The target was profilin from Gymnophiona.

Target sequence: MSGWDCYIDSMMGTKVLQDAAIFGLHENNPSLWAGYKSGFLCKSTPQEINMLIGQDRNAILTKGACLGGQKVSVIKDNYIDDGTIDARTKNSCGGPTFAVSISRTKSALIMVVGKEGVHGGTVNTAVSPTVEYLTKSGY

Starting nanobody (VHH), numbered sequentially along the chain: QVQLQESGGGLVQAGGSLRLSCVASGRSDALDFVVWFRQAPGKERKFVAAIARTKTAYAESVKGRFTISRDNAKNTVHLQMNSLKPEDTAVYYCHSPDPRRRSSYWGKGTQVTVSS

A model of the two together, with the target as the first chain:
């Protein structure tokens, strides 16, 4: 198990998340460092991520984003202020939707998806030790 | 080179308490992020709790009963386990990932056995 995979394991191990991924940020060329293989977040493309974290914040707030082919709506966009985005998956077929938490560190973007019925605050708590440590480690 | 060592395991009756410790040798920053995992016989290793500088996370099955903490003066991470149940029986491991060296460190584990 690599050092990056262990962060996925710790976040998924809380049992409140269904998906997690960490992308390295490199001048508009984000790359997957680790991810839950059965989830959709690890399939996110550079174009999807660059749109999500790009300068046009109004487009993200009004039109949402796409991650690994999954459409999401933005609930709270603090990306410019503290690097966080609270989002929620869309389901055009009327099924359940899931909280999505996105956090930027110096070099990485950490994304997670909550299980059905899990509140966004619980999702944010599950990811917070990983975000804190990577931020303080200069990543 | 970092080495981790767990201690504090043992046999305890249901409802009892144990305090596990994880110490590191080598670098003082080896415990800046620690995850406790546990593994029952024949089962996969499961997350218990994590601690970074100030933030903690817990598995739902232990929330309210277990507390993870750090003693910076002794460079030690503790797992206080209260209201223990037979299903808490496992080998408990502390784990320290190190992204700067692309490696991770595991202790040898400490056995916790909770009798009914």
């Amino acid at each position: 198990m690599s050092g990056w995979d262990c962060y996925i394991d710790s976040m998924m191990g809380t049992k409140v998340l269904q998906d997690a991924a960490i992308f390295g940020l490199h001048e508009n060329n984000p790359s997957l460092w680790a991810g839950y293989k059965s989830g959709f977040l690890c399939k996110s493309t550079p174009q999807e991520i660059n749109m999500l974290i790009g300068q046009d914040r109004n487009a993200i707030l009004t039109k949402g984003a796409c991650l690994g082919g999954q459409k999401v709506s933005v609930i709270k966009d603090n990306y410019i202020d503290d690097g966080t985005i609270d989002a929620r998956t869309k389901n055009s077929c009327g099924g359940p939707t899931f909280a999505v938490s996105i956090s930027r560190t110096k070099s990485a973007l950490i994304m997670v998806v909550g299980k059905e019925g899990v509140h966004g605050g619980t999702v944010n708590t599950a990811v917070s030790p990983t975000v804190e440590y990577l931020t303080k480690s200069g990543y | 080179q970092v080495q981790l060592q767990e201690s504090g395991g043992g046999l305890v009756q249901a409802g009892g308490s144990l305090r596990l410790s994880c110490v590191a040798s080598g670098r003082s920053d080896a415990l800046d992020f620690v995850v406790w995992f546990r593994q029952a016989p024949g089962k996969e290793r499961k997350f218990v709790a994590a601690i970074a500088r100030t933030k903690t996370a817990y598995a739902e099955s232990v929330k309210g009963r277990f507390t993870i903490s750090r003693d910076n003066a002794k460079n030690t991470v503790h797992l206080q386990m209260n209201s223990l149940k037979p299903e808490d029986t496992a080998v408990y491991y502390c784990h320290s990932p190190d992204p700067r060296r692309r490696s991770s460190y595991w202790g040898k584990g400490t056995q916790v056995t909770v009798s009914s």

All structures and effects on binding described here came from computation, and none was measured.

Against the starting design, which served as the first reference, the F33I variant lost heavily on predicted affinity. In CDR1 of the binder, Phe33 had rested against the target's Tyr7, Pro129 and Tyr133, bridging two helices. With isoleucine there, the complex could not be modelled reliably. A shorter side chain that branches next to the backbone may have fitted poorly where the flat ring had lain.

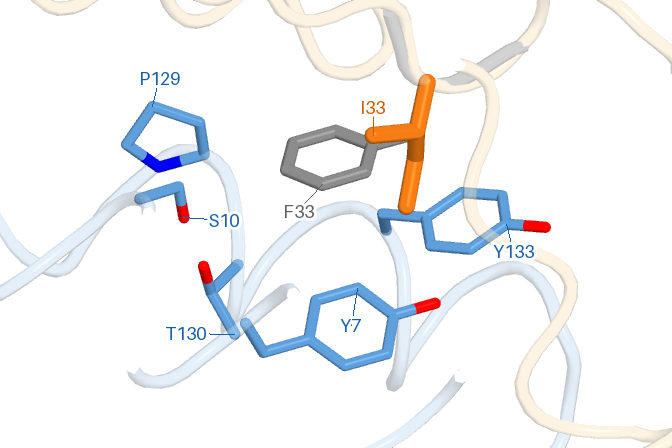
F33I laid onto the reference pose near the target's Tyr7, Pro129 and Tyr133, with the old side chain gray, the new one orange and target residues blue. Only one of the repeated predictions is pictured each time, with dashes for its possible hydrogen bonds; the text goes by what most predictions agree on, which may be fewer bonds.

With S104D, the binder was predicted to hold the target much more tightly. This CDR3 position only grazed the target's Met1, as either serine or aspartate, so its own contacts did not explain the gain. Elsewhere, the binder's Phe37 reached the target's Cys6, its Pro97 backbone hydrogen-bonded to Tyr7 and its Arg100 to Tyr139, while its Pro99 left Tyr133. The aspartate may have acted indirectly, by settling the arginine-rich loop. This variant became the reference.

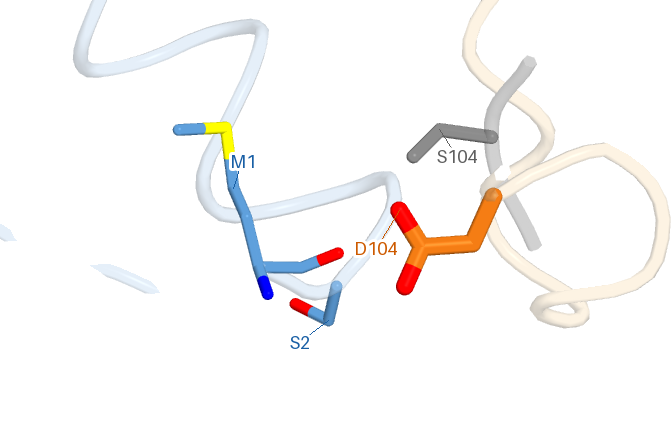
S104D beside the target's Met1 and Ser2.

For P97L, predicted binding went down sharply. Leucine still touched the target's Cys6 and Tyr7, as the CDR3 proline had, but the backbone hydrogen bond to Tyr7 disappeared. So did the bonds from the binder's Glu60 to the target's Thr14 and from its Arg100 to Tyr139, along with its Phe37 contact with Cys6. New contacts from the binder's Pro99 and Asp104 did not compensate. Proline restricts the backbone, and that stiffness probably helped hold the loop in a useful shape.

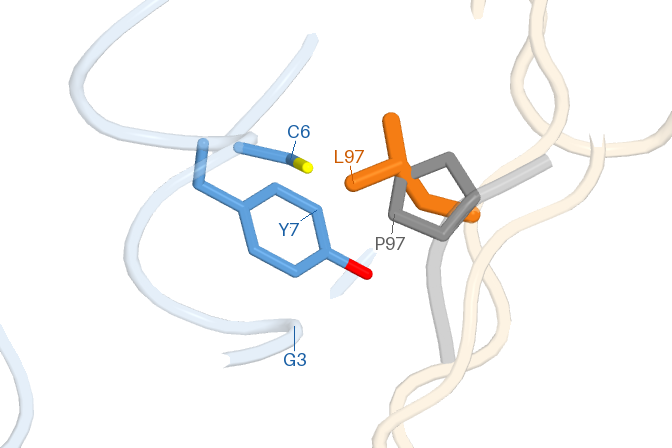
P97L with the target's Gly3, Cys6 and Tyr7.

The effect of F33I, now made on the reference carrying Asp104, was again a large reduction in predicted binding. The model gave no dependable placement for the binder once the Phe33 ring was taken from the target's Tyr7, Pro129 and Tyr133. The earlier gain in CDR3 evidently could not offset isoleucine at this CDR1 site.

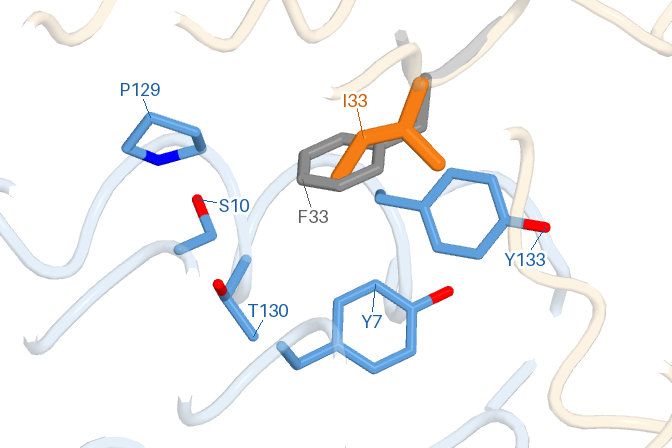
F33I shown with the target's Tyr7, Ser10, Pro129, Thr130 and Tyr133.

Compared with the reference, the R100G variant lost on predicted affinity. Arg100 in CDR3 had hydrogen-bonded to the target's Tyr139, whereas glycine only brushed Trp4 and Tyr139. The binder's neighbouring Pro99 picked up a contact with the target's Tyr133 and a backbone hydrogen bond to Tyr139. These may have softened the cost of removing a long polar side chain and loosening the loop.

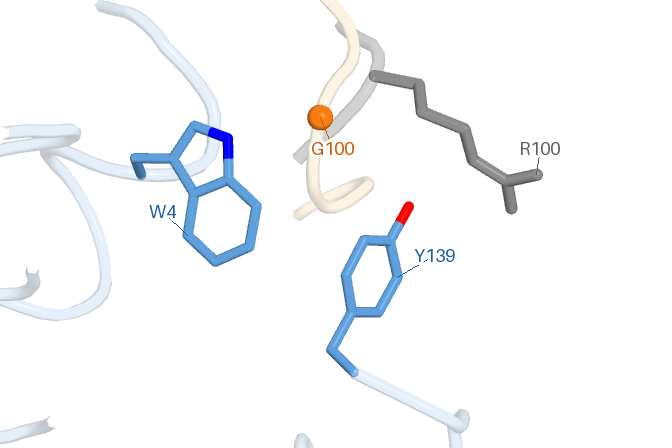
R100G near the target's Trp4 and Tyr139.

With R100I, the modelled binder held the target much less tightly. Isoleucine lay against the target's Tyr139 but could not supply arginine's hydrogen bond. The binder also lost its Pro97 backbone bond to the target's Tyr7, its Pro99 contact with Tyr139 and its Glu60 contact with Val16. Taken with the glycine result, this suggested that the position suited a long, polar side chain, and that a branched hydrophobic one disturbed its surroundings more than having none.

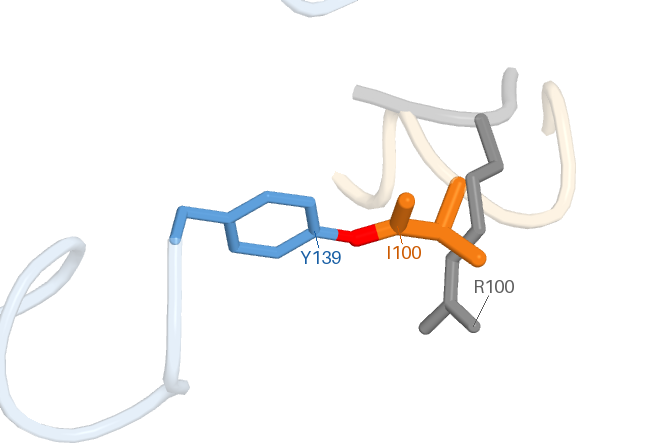
R100I next to the target's Tyr139.

For A52F, computed binding fell steeply. Ala52 in CDR2 had nestled against Pro129, Glu132 and Tyr133 on the target's C-terminal helix, and the phenylalanine variant yielded no trustworthy complex. The methyl group probably filled the available room already, so a ring would have pushed CDR2 away from the helix.

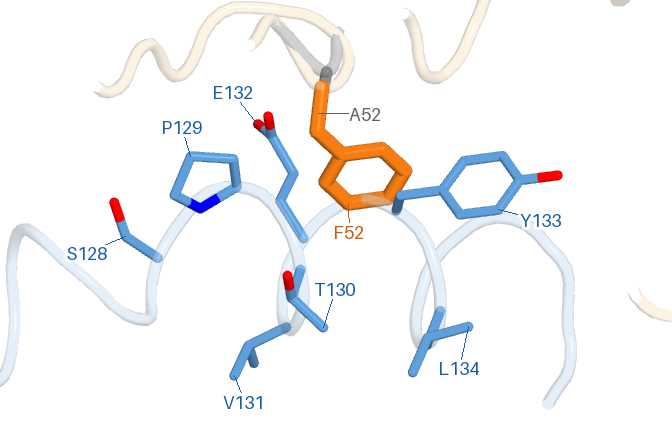
A52F laid onto the reference pose, with the target's residues from Ser128 to Leu134.

The effect of F33Y on predicted binding, judged against the reference, was neutral. Tyrosine kept the CDR1 ring's contacts with the target's Tyr7, Pro129 and Tyr133, and its hydroxyl added no hydrogen bond to the target. The binder's Arg100 lost its bond to the target's Tyr139 at no evident net cost, so that bond alone probably did not account for the earlier results at position 100. The reference kept Phe33.

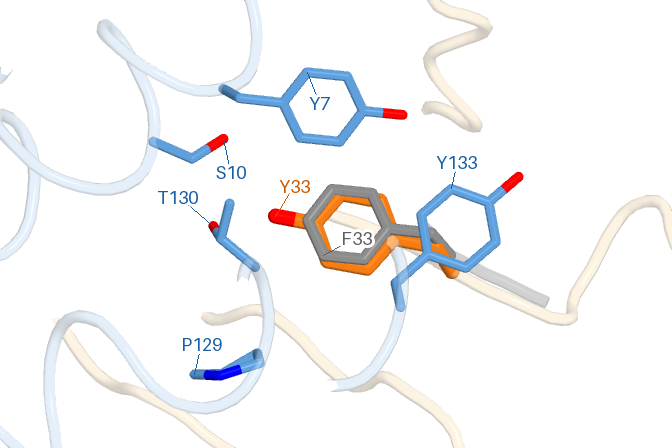
F33Y among the target's Tyr7, Pro129 and Tyr133.

Set against the reference, the T54M variant lost by a wide margin on predicted affinity. Thr54 in CDR2 had hydrogen-bonded to the target's Glu132 through both its backbone and its side chain. The methionine variant could not be placed with any certainty. A small hydroxyl-bearing residue is well suited to holding a carboxylate close to a loop, and the longer, nonpolar methionine likely broke that arrangement.

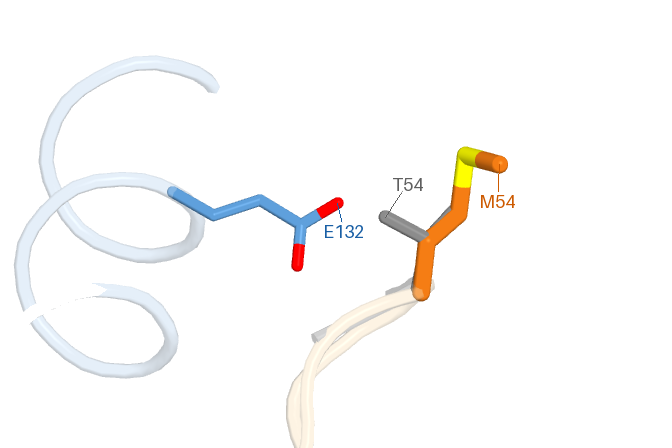
T54M beside the target's Glu132.

With R53E, the binder was expected to bind the target more tightly. Arg53 in CDR2 had lain against the target's Lys136, placing two positive charges together. Glutamate turned that pairing into a salt bridge and kept the backbone hydrogen bond to the target's Glu132. It also brought its own negative charge near Glu132, but the attraction to the lysine apparently outweighed this. The variant, carrying S104D and R53E, became the reference.

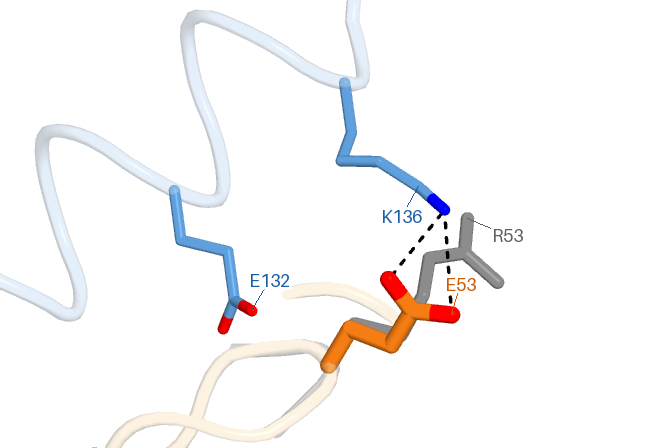
R53E with the target's Glu132 and Lys136.

For P99A, predicted binding went up. Pro99 in CDR3 had touched the target's Trp4, Tyr7 and Tyr139, with a backbone hydrogen bond to Trp4. Alanine sat against Trp4, Tyr133 and Tyr139, and its backbone bonded to Tyr7 and Tyr133 instead. Unlike proline, alanine has a backbone NH and more freedom to turn, which may have let the loop seat better among these aromatic residues.

The neighbours shifted too. The binder's Pro97 backbone switched its bond from the target's Tyr7 to Tyr133, and its Arg100 moved from Tyr139 to the backbone of Ser137. The binder's Glu53 drew against the target's Glu132, while its Phe37 left Cys6. P99A joined the two earlier edits in the reference.

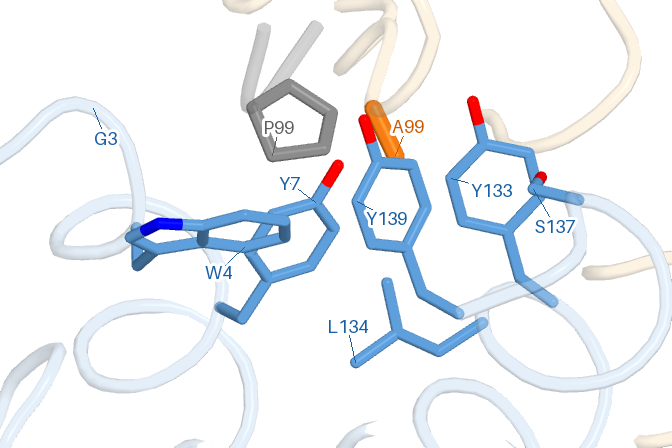
P99A surrounded by the target's Trp4, Tyr7, Tyr133 and Tyr139.

The effect of A52D on computed binding was a large reduction. The CDR2 alanine's fit against the target's Pro129, Glu132 and Tyr133 gave way to a model too uncertain to interpret. Aspartate would have put a charge in a snug site beside the negative Glu132. Since phenylalanine had also fared badly, the simplest inference was that this position needed a small, uncharged residue.

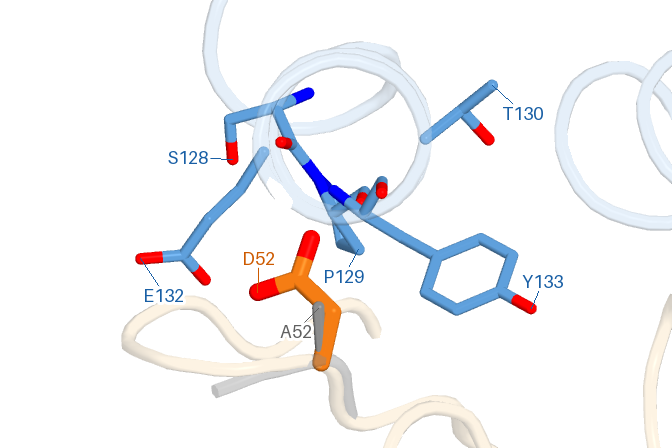
A52D laid onto the reference pose near the target's Pro129, Glu132 and Tyr133.

Against the reference, the F33M variant roughly tied on predicted affinity. Methionine kept the CDR1 contacts with the target's Pro129 and Tyr133 but no longer reached Tyr7. The binder's Pro97 also left the target's Cys6, and its Arg102 lost a hydrogen bond to Tyr139. An aromatic ring thus seemed dispensable. Phenylalanine, tyrosine and methionine all extend further than isoleucine and lack its branch near the backbone, which may be why they were tolerated. Phe33 was retained.

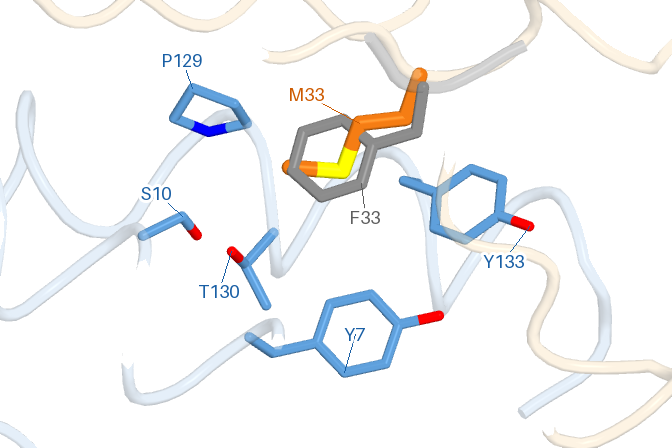
F33M with the target's Tyr7, Pro129 and Tyr133.

With H95M, the binder was predicted to bind about as tightly as the reference. His95, at the base of CDR3, had rested on the target's Cys6, which methionine only skimmed. The binder's Asp104 moved against Cys6, while hydrogen bonds from its Ala99 backbone to the target's Tyr7 and from its Arg102 to Tyr139 were lost. The histidine contact therefore looked minor or replaceable, and the edit was not carried forward.

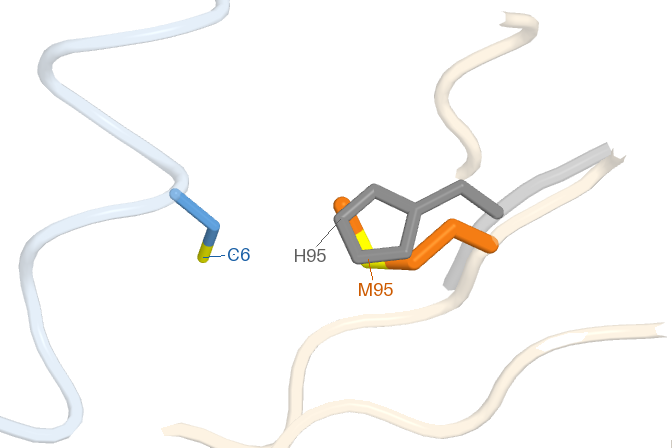
H95M next to the target's Cys6.

For K55R, modelled binding stayed about level. Both residues at this CDR2 position lay along the target's Ser128, Pro129 and Glu132 and made a backbone hydrogen bond to Glu132. Neither formed a salt bridge, so the backbone and the aliphatic stem, which the two share, probably did the work. The reference kept Lys55.

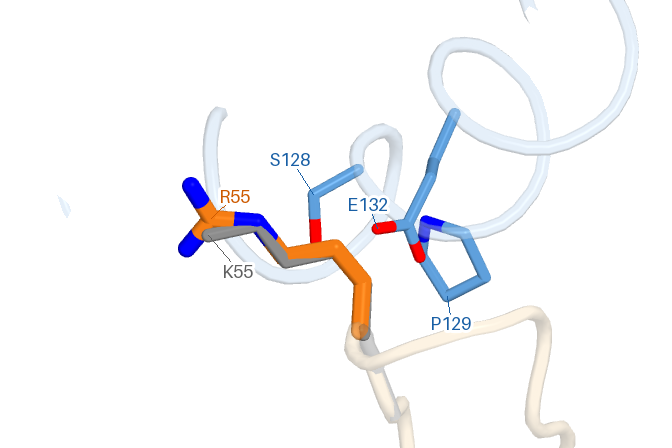
K55R along the target's Ser128, Pro129 and Glu132.

The effect of R102K on predicted binding was essentially neutral. Arg102 in CDR3 had touched the target's Trp4 and Tyr139 and hydrogen-bonded to the latter, while lysine kept only the Trp4 contact. This agreed with the F33M and H95M variants, where the same bond had vanished without a clear penalty. Arg102 stayed in place.

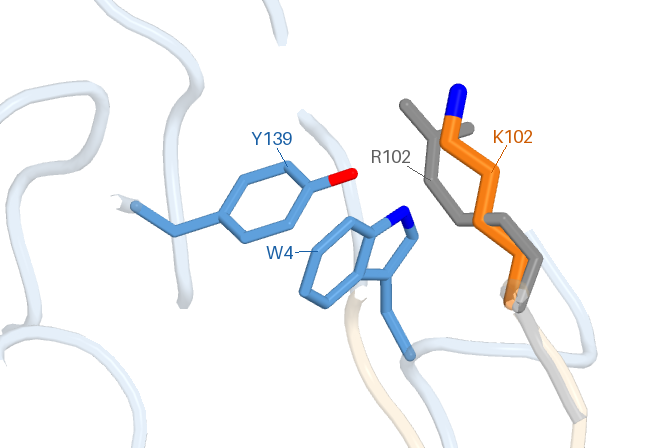
R102K near the target's Trp4 and Tyr139.

The best design overall carried S104D, R53E and P99A. It was predicted to bind far better than the starting nanobody, and its interface was modelled with confidence.

Final sequence: QVQLQESGGGLVQAGGSLRLSCVASGRSDALDFVVWFRQAPGKERKFVAAIAETKTAYAESVKGRFTISRDNAKNTVHLQMNSLKPEDTAVYYCHSPDARRRSDYWGKGTQVTVSS

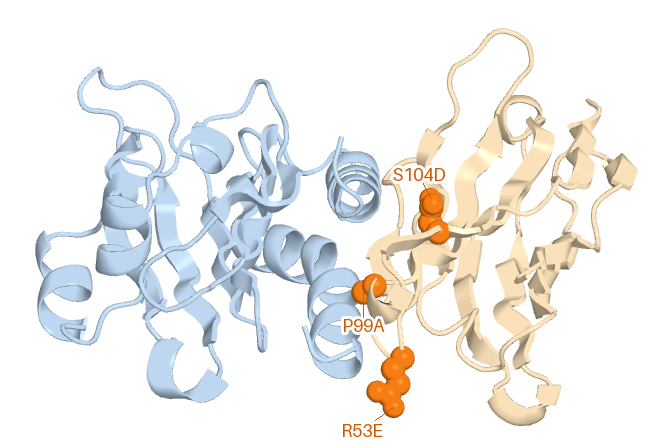
The whole final complex, with the target pale blue, the binder pale orange and the side chains that differed from the start as orange spheres.

The predictions favored a binder that spanned the target's N-terminal and C-terminal helices. Binder position 33, facing the target's Tyr7, Pro129 and Tyr133, took phenylalanine, tyrosine or methionine. In CDR2, the preference was for a small, uncharged residue at 52, a hydroxyl at 54 to hold the target's Glu132, and an acid at 53 to pair with its Lys136. The binder's Val35, Phe47 and Glu60 covered the target's Ser10, Gly13, Thr14 and Val16, but were never varied.

In CDR3, the predictions favored proline at 97 and alanine at 99, whose backbones bonded to the target's Tyr7 and Tyr133, along with arginine at 100 and aspartate at 104, the last probably acting indirectly. Binder positions 55, 95 and 102 tolerated the replacements tried. The features to avoid were isoleucine at 33, bulk or negative charge at 52, a positive charge facing the target's Lys136, long nonpolar side chains at 54 or 97, and glycine or isoleucine at 100.